Mutations in a nanobody designed against an ArsC family protein

The starting design is a 126-residue nanobody modelled against an ArsC family protein from Burkholderiaceae, with all three CDR loops touching the target. Every structure and outcome here is computed, and none comes from a binding measurement.

Target sequence: MKTPLTVAQLKTLHRQLGRPLRDMVRDNETEFKDLGLSDPATDETAIYAAIAEHPILLQRPIVVVNDKAAIGRPPESIAALFE

Starting nanobody sequence: QVQLVESGGGLVQAGGSLRLSCAVSGRTRSVFMLGWFRQAPGKEREFVAGILTYDGSTYVADSAKGRFTISRDNAKNSVYLQMDSLKPEDTALYYCAASRTVNKRLIRNAKAYAYWGQGTQVTVSS

Structure prediction before any mutation:
């Protein structure tokens, strides 16, 4: 990620995705454990702040089409955006 | 890579007020919790007050509720502890501390704080 997303942009992306916020979070990075994100009680404000400051935590790829988003894991999951 | 410098300690009579300041420098964008802790001679370090940088929520120890207020100036990267109605029992070395964790359940837990200042002495005379 070259340009980090702001909290506002992340909230927009979350709405467009329509899935639990934690689907947007990569849990295989050292930052995930170091920042305490493995605690399931972590609120959404904290998750947004963590991703904004540590962009490596954002799950990728994410594709946005017509105000809808999908995570491309597996890649065929993106196909629904083009229906 | 976060440095914390406390100031504002001193000698004050019981019932008086004092404002502590903590200048936060270095990689401040990675700090999600800021706290004040204190340690009196012969006692364990204890939580006094804390603030979440990402939503501004504050937490105050029961012994200090209604008397102490924590606040933060984002533009100056500073955190403050306003201490009113001081008691001799408040005499301690006061530390500013910073944590990279976003887990607010840990705000009272000194072990969650990776960065500490050198402390500023507060002495409350009876």

Numbering is sequential along each chain, not by an antibody scheme. In CDR1, R29 pairs with target E53, and F32 lies against target L35, A49, E53 and H54. Y54 of CDR2 rests on a target helix. CDR3 follows the backbone of target L35 and reaches the acidic loop residues D39 and D43. Each candidate mutates the nanobody and is compared with the reference, the best design so far.

The Y54→E variant is predicted to be a far weaker binder than the reference. The tyrosine covers target T45, A46 and A49, whereas the glutamate variant has no reliable pose. A charge probably suits this largely nonpolar patch poorly, especially a negative one near target D43.

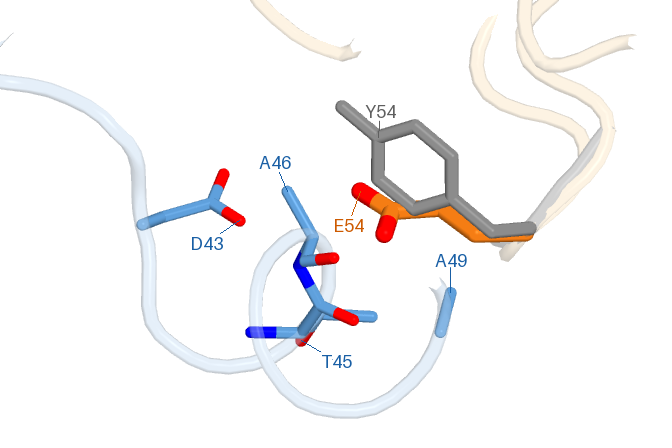
Y54→E laid onto the earlier design's pose near target D43, T45, A46 and A49, with the old side chain gray, the new one orange and target residues blue. Throughout, dashed lines are the polar contacts of just the one model drawn; the discussion ignores those that don't recur across predictions.

With V31→L + R105→H, the nanobody is expected to grip the target about as well as before. Position 31 makes no steady contact in either form. R105 lies against target D39 and A41 and forms a salt bridge with D39, while histidine only grazes them. The reference is unchanged.

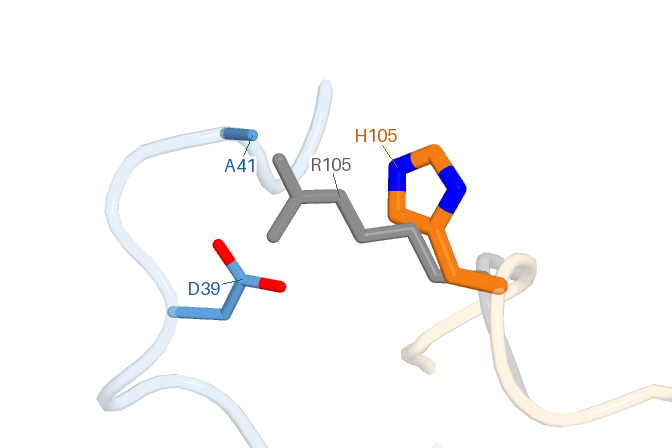
R105→H with target D39 and A41.

The predicted effect of R29→N on binding is neutral. The shorter, uncharged asparagine gives up the salt bridge and packing with target E53, suggesting that this ion pair contributes little. R29 stays.

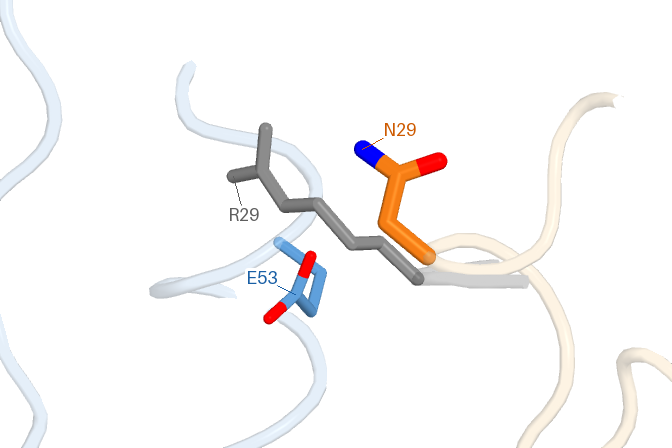
R29→N with target E53.

Set against the reference, Y54→R is a much weaker binder in the model. The ring's packing on target T45, A46 and A49 gives way to an uncertain pose. Since both charges fare badly, the patch seems to need something other than charge.

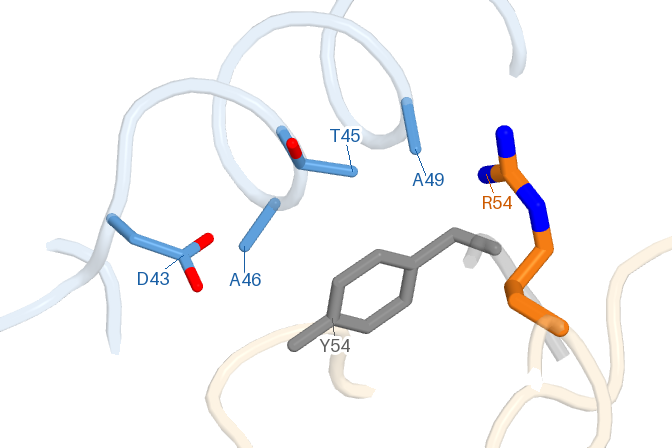
Y54→R with target D43, T45, A46 and A49.

With V31→L alone, the predicted grip improves, and this candidate becomes the reference. Neither residue touches the target steadily, so contacts do not explain the gain; leucine may help shape CDR1. The result also suggests that R105→H offset this benefit in the earlier pair.

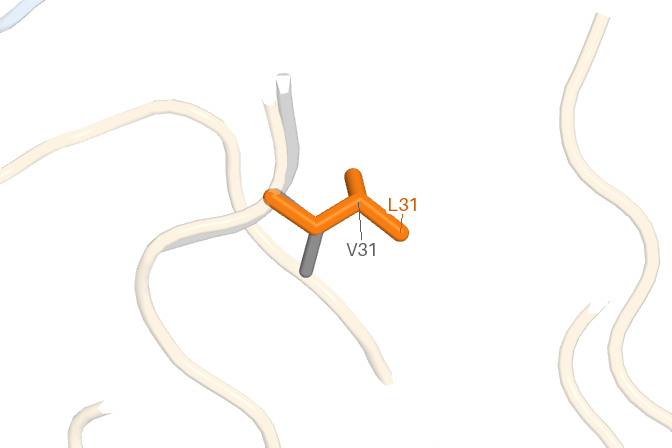
V31→L, with no target residue close enough to be drawn.

The computed effect of F32→M is detrimental. Phenylalanine sits against target L35, A49, E53 and H54, but methionine yields no dependable pose. A flexible chain, though hydrophobic, probably fills this site less well than a rigid ring.

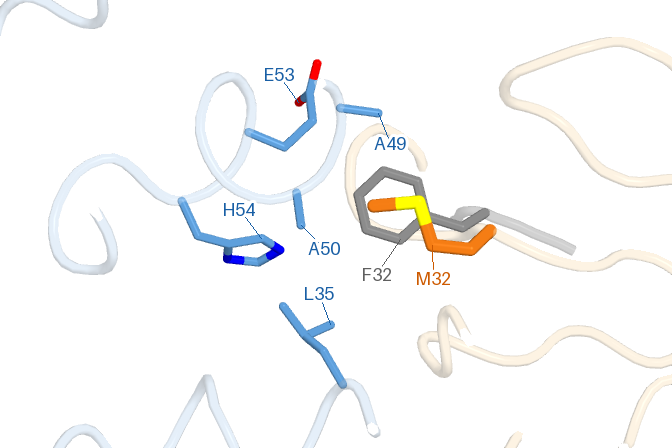
F32→M with target L35, A49, A50, E53 and H54.

The S30→G + F32→Y variant is predicted to bind more weakly than the reference. S30 only brushes target H54, while F32 is well packed, and the variant cannot be placed with confidence. Glycine may loosen the loop or the added hydroxyl may fit poorly; the pair does not separate these possibilities.

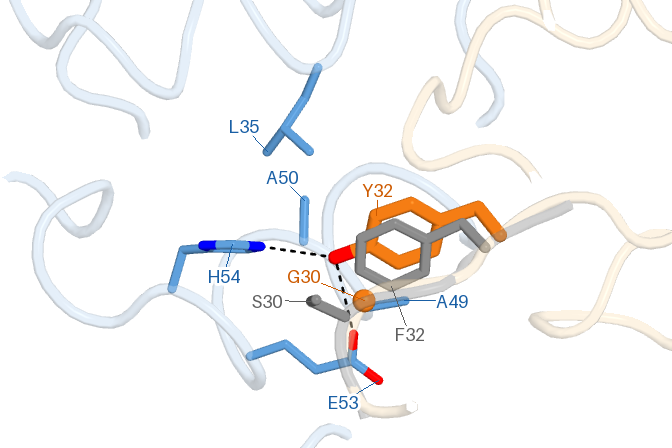
S30→G + F32→Y with target L35, A49, A50, E53 and H54.

With R100→S, the modelled grip is about the same, and the mutation is not kept. In this reference the arginine only skims target D34, L35 and H54, so there is apparently little to lose. Serine retains a faint contact with L35, and nanobody F32 loses its packing on target H54.

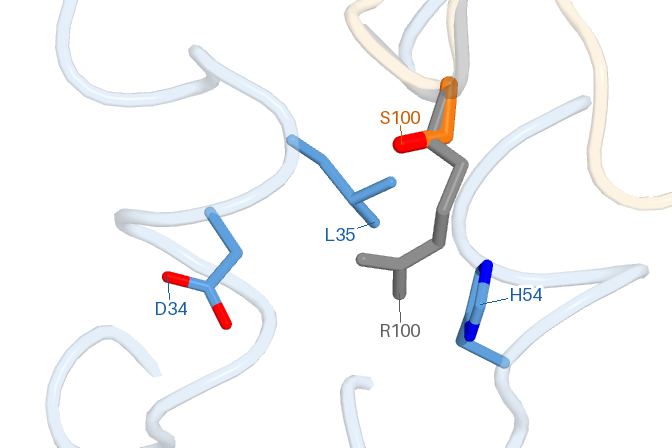
R100→S with target D34, L35 and H54.

The predicted effect of Y54→R, now in the reference carrying L31, is strongly detrimental. The tyrosine's contacts with target T45, A46 and A49 again give way to an unreliable pose, so the improved CDR1 does not compensate.

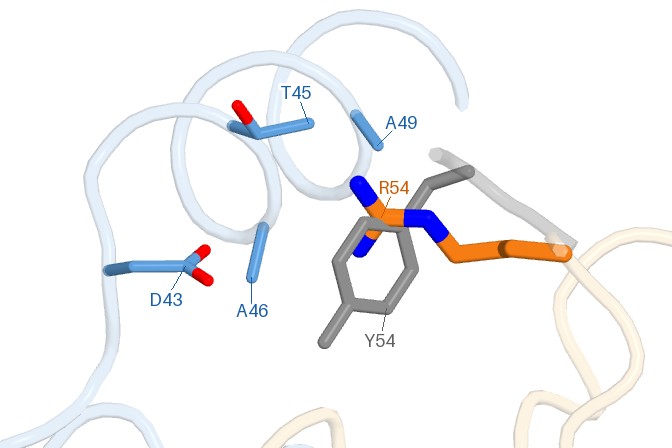
Y54→R with target D43, T45, A46 and A49.

The T101→W variant is computed to be a far weaker binder than the reference. Threonine hydrogen-bonds to the backbone of target L35, whereas tryptophan leaves no convincing pose. The large indole probably lacks room where CDR3 runs close to the target chain.

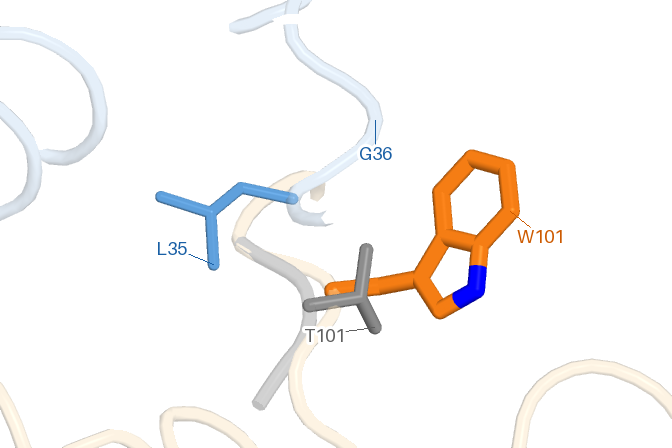
T101→W with target L35 and G36.

With Y54→F, the nanobody is predicted to grip less well. Phenylalanine still covers target T45, A46 and A49, and the loss is smaller than with the charged residues. The ring thus appears to do much of the work, while the hydroxyl adds something the contacts do not reveal.

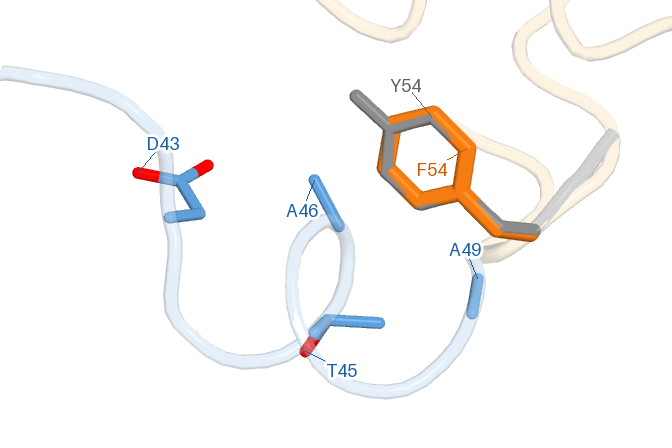
Y54→F with target D43, T45, A46 and A49.

The modelled effect of S30→R + T101→N is favorable, and both enter the reference. Where serine hardly reached target H54, arginine packs against E53 and H54 and hydrogen-bonds to the E53 backbone. N101 gives up the hydrogen bond to target L35 and only lightly touches D34, L35 and G36. The new arginine contacts are a plausible source of the gain, but neither mutation is tested alone.

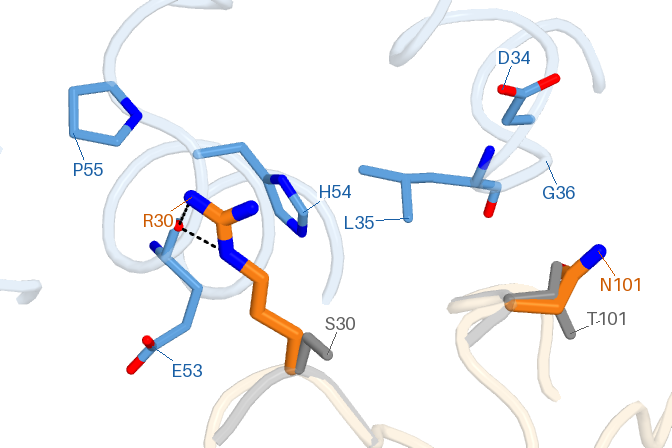
S30→R + T101→N with target D34, L35, G36, E53, H54 and P55.

The R105→H + L106→R variant is predicted to be a stronger binder and becomes the reference. H105 replaces the salt bridge to target D39 with a hydrogen bond and packs on target A41. Position 106 has no steady contact before or after. Nearby, nanobody N103 leaves target D39 to hydrogen-bond with T42 and the G36 backbone, and nanobody V102 shifts its packing from target L37 to L35. Since R105→H showed no benefit earlier, the gain may depend on R106 or on this resettling of CDR3.

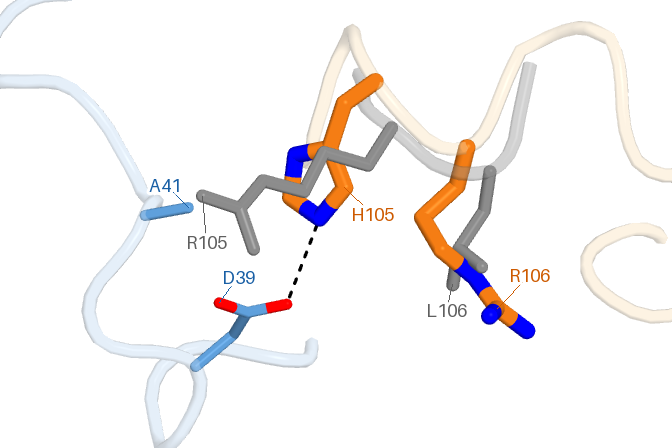
R105→H + L106→R with target D39 and A41.

With R29→L + H105→L, the computed grip is much worse, and no pose is trustworthy. Leucine can supply neither the salt bridge to target E53 nor the hydrogen bond to target D39. The earlier tolerance of N29 hints that position 105 matters more, although a hydrophobic residue at 29 could carry its own cost.

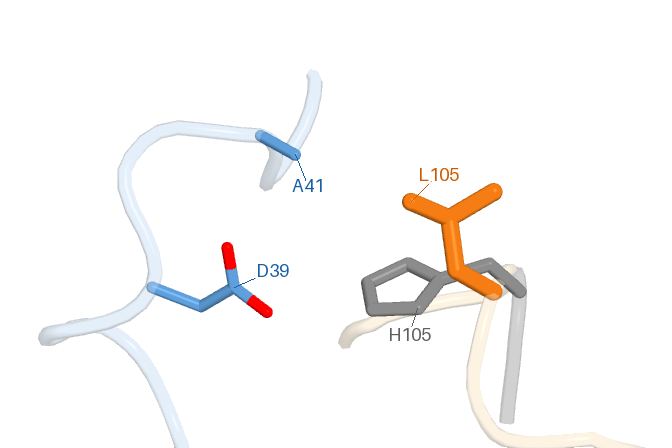
H105→L with target D39 and A41.

The predicted effect of Y54→I is severely detrimental. With isoleucine replacing the ring on target T45, A46 and A49, the model finds no reliable pose. Hydrophobicity alone seems insufficient, and a flat aromatic face probably matches these small helix residues better than a branched chain.

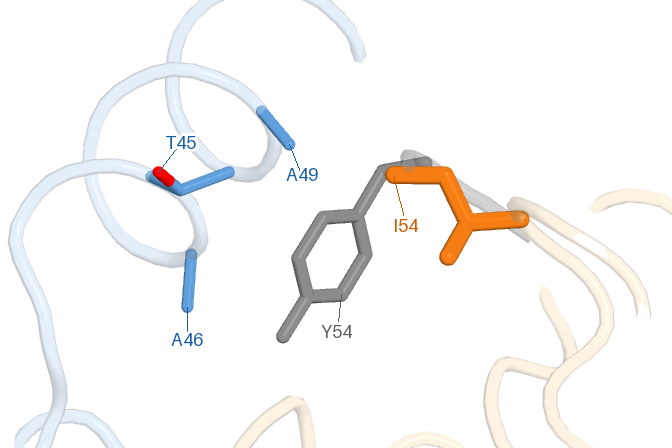
Y54→I with target T45, A46 and A49.

The K104→R variant is expected to bind more strongly and is carried forward as the reference. Both residues form a salt bridge with target D43. The broader guanidinium group may meet the carboxylate with better geometry, though the contacts show no difference.

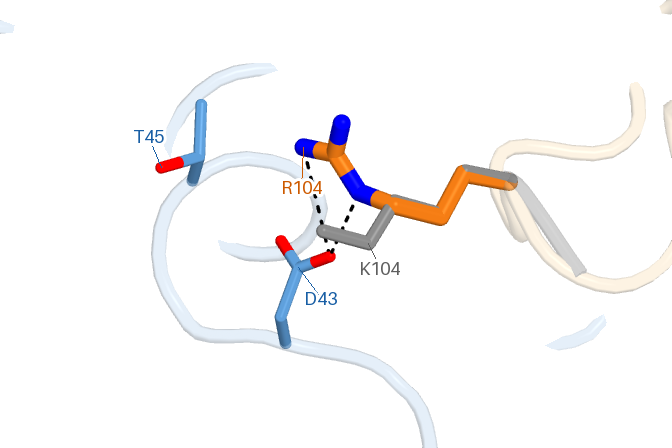
K104→R with target D43 and T45.

With R100→L, the predicted grip weakens. In the current reference, R100 forms a salt bridge with target D34 and packs on L35, while leucine scarcely reaches either. Nanobody R29 picks up target D34 and H54, but R30 trades its backbone hydrogen bond to target E53 and its H54 contact for packing on E53. R100 appears to matter more now than when serine replaced it at no evident cost.

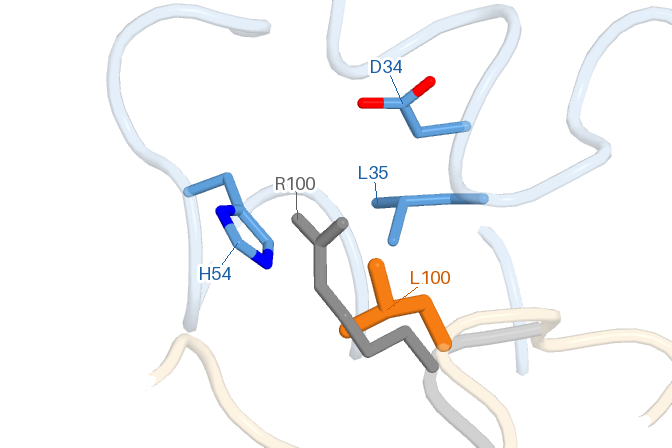
R100→L with target D34, L35 and H54.

The computed effect of R100→I + R104→N is strongly detrimental. Isoleucine packs against target D34 and L35 but cannot form an ion pair, and asparagine makes only marginal contact with target D43. Losing both salt bridges probably explains the drop, with each mutation's share unknown.

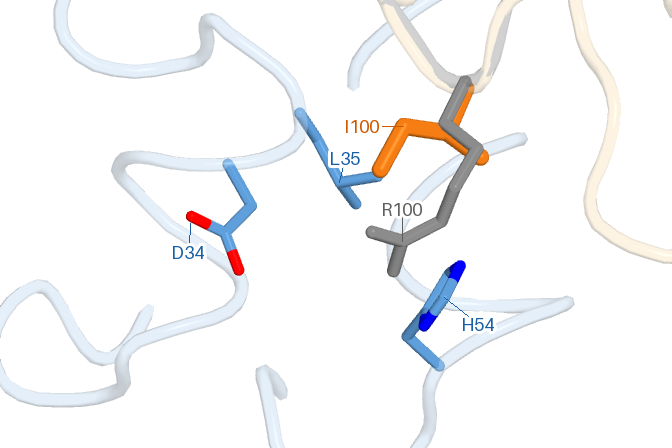
R100→I with target D34, L35 and H54.

The V102→L variant is predicted to be a far weaker binder than the reference. Leucine keeps valine's backbone hydrogen bond with target L35 and its packing on L35 and A46, and also reaches L37 and A50. However, nanobody R30 loses its hydrogen bond to the target E53 backbone. The extra bulk may displace the nanobody, so more contact need not mean a better fit.

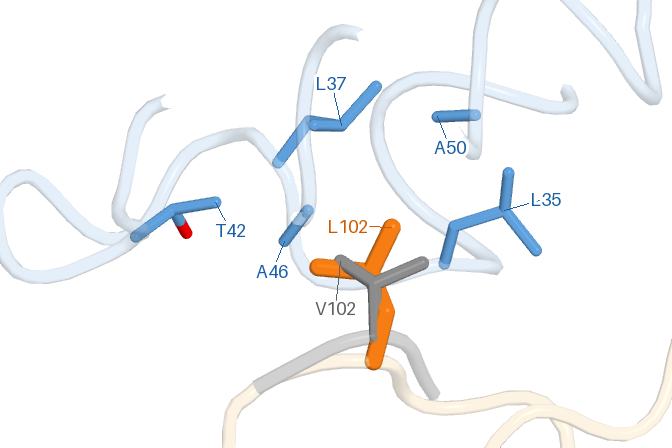
V102→L with target L35, L37, T42, A46 and A50.

The best design overall carries S30→R + V31→L + T101→N + K104→R + R105→H + L106→R. It is predicted to bind far better than the starting design, with moderate confidence in the modelled interface.

Final nanobody sequence: QVQLVESGGGLVQAGGSLRLSCAVSGRTRRLFMLGWFRQAPGKEREFVAGILTYDGSTYVADSAKGRFTISRDNAKNSVYLQMDSLKPEDTALYYCAASRNVNRHRIRNAKAYAYWGQGTQVTVSS

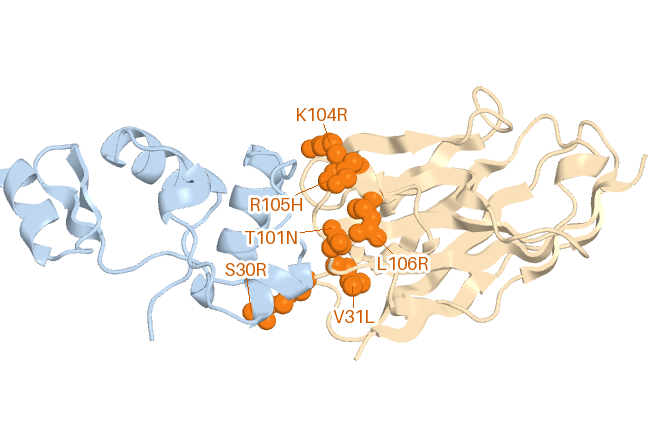
The whole final complex, with the target pale blue, the nanobody pale orange and the side chains that differ from the start as orange spheres.

For this target, the predictions favor a closely fitted, largely nonpolar center. The nanobody does best with tyrosine at 54 over target T45, A46 and A49, phenylalanine at 32 against target L35, A49, E53 and H54, and a compact valine at 102 beside target L35 and A46. Around this center, they favor positive or hydrogen-bonding side chains: R104 for target D43, R100 for D34, H105 for D39, N103 for G36 and T42, and R30 for the E53 backbone. L31 helps without steady contact, and the R29 salt bridge appears dispensable in the starting design. The predictions argue against charged or branched aliphatic residues at 54, loss of the ring at 32, tryptophan at 101, added bulk at 102, and hydrophobic replacements for the residues facing the target's aspartates.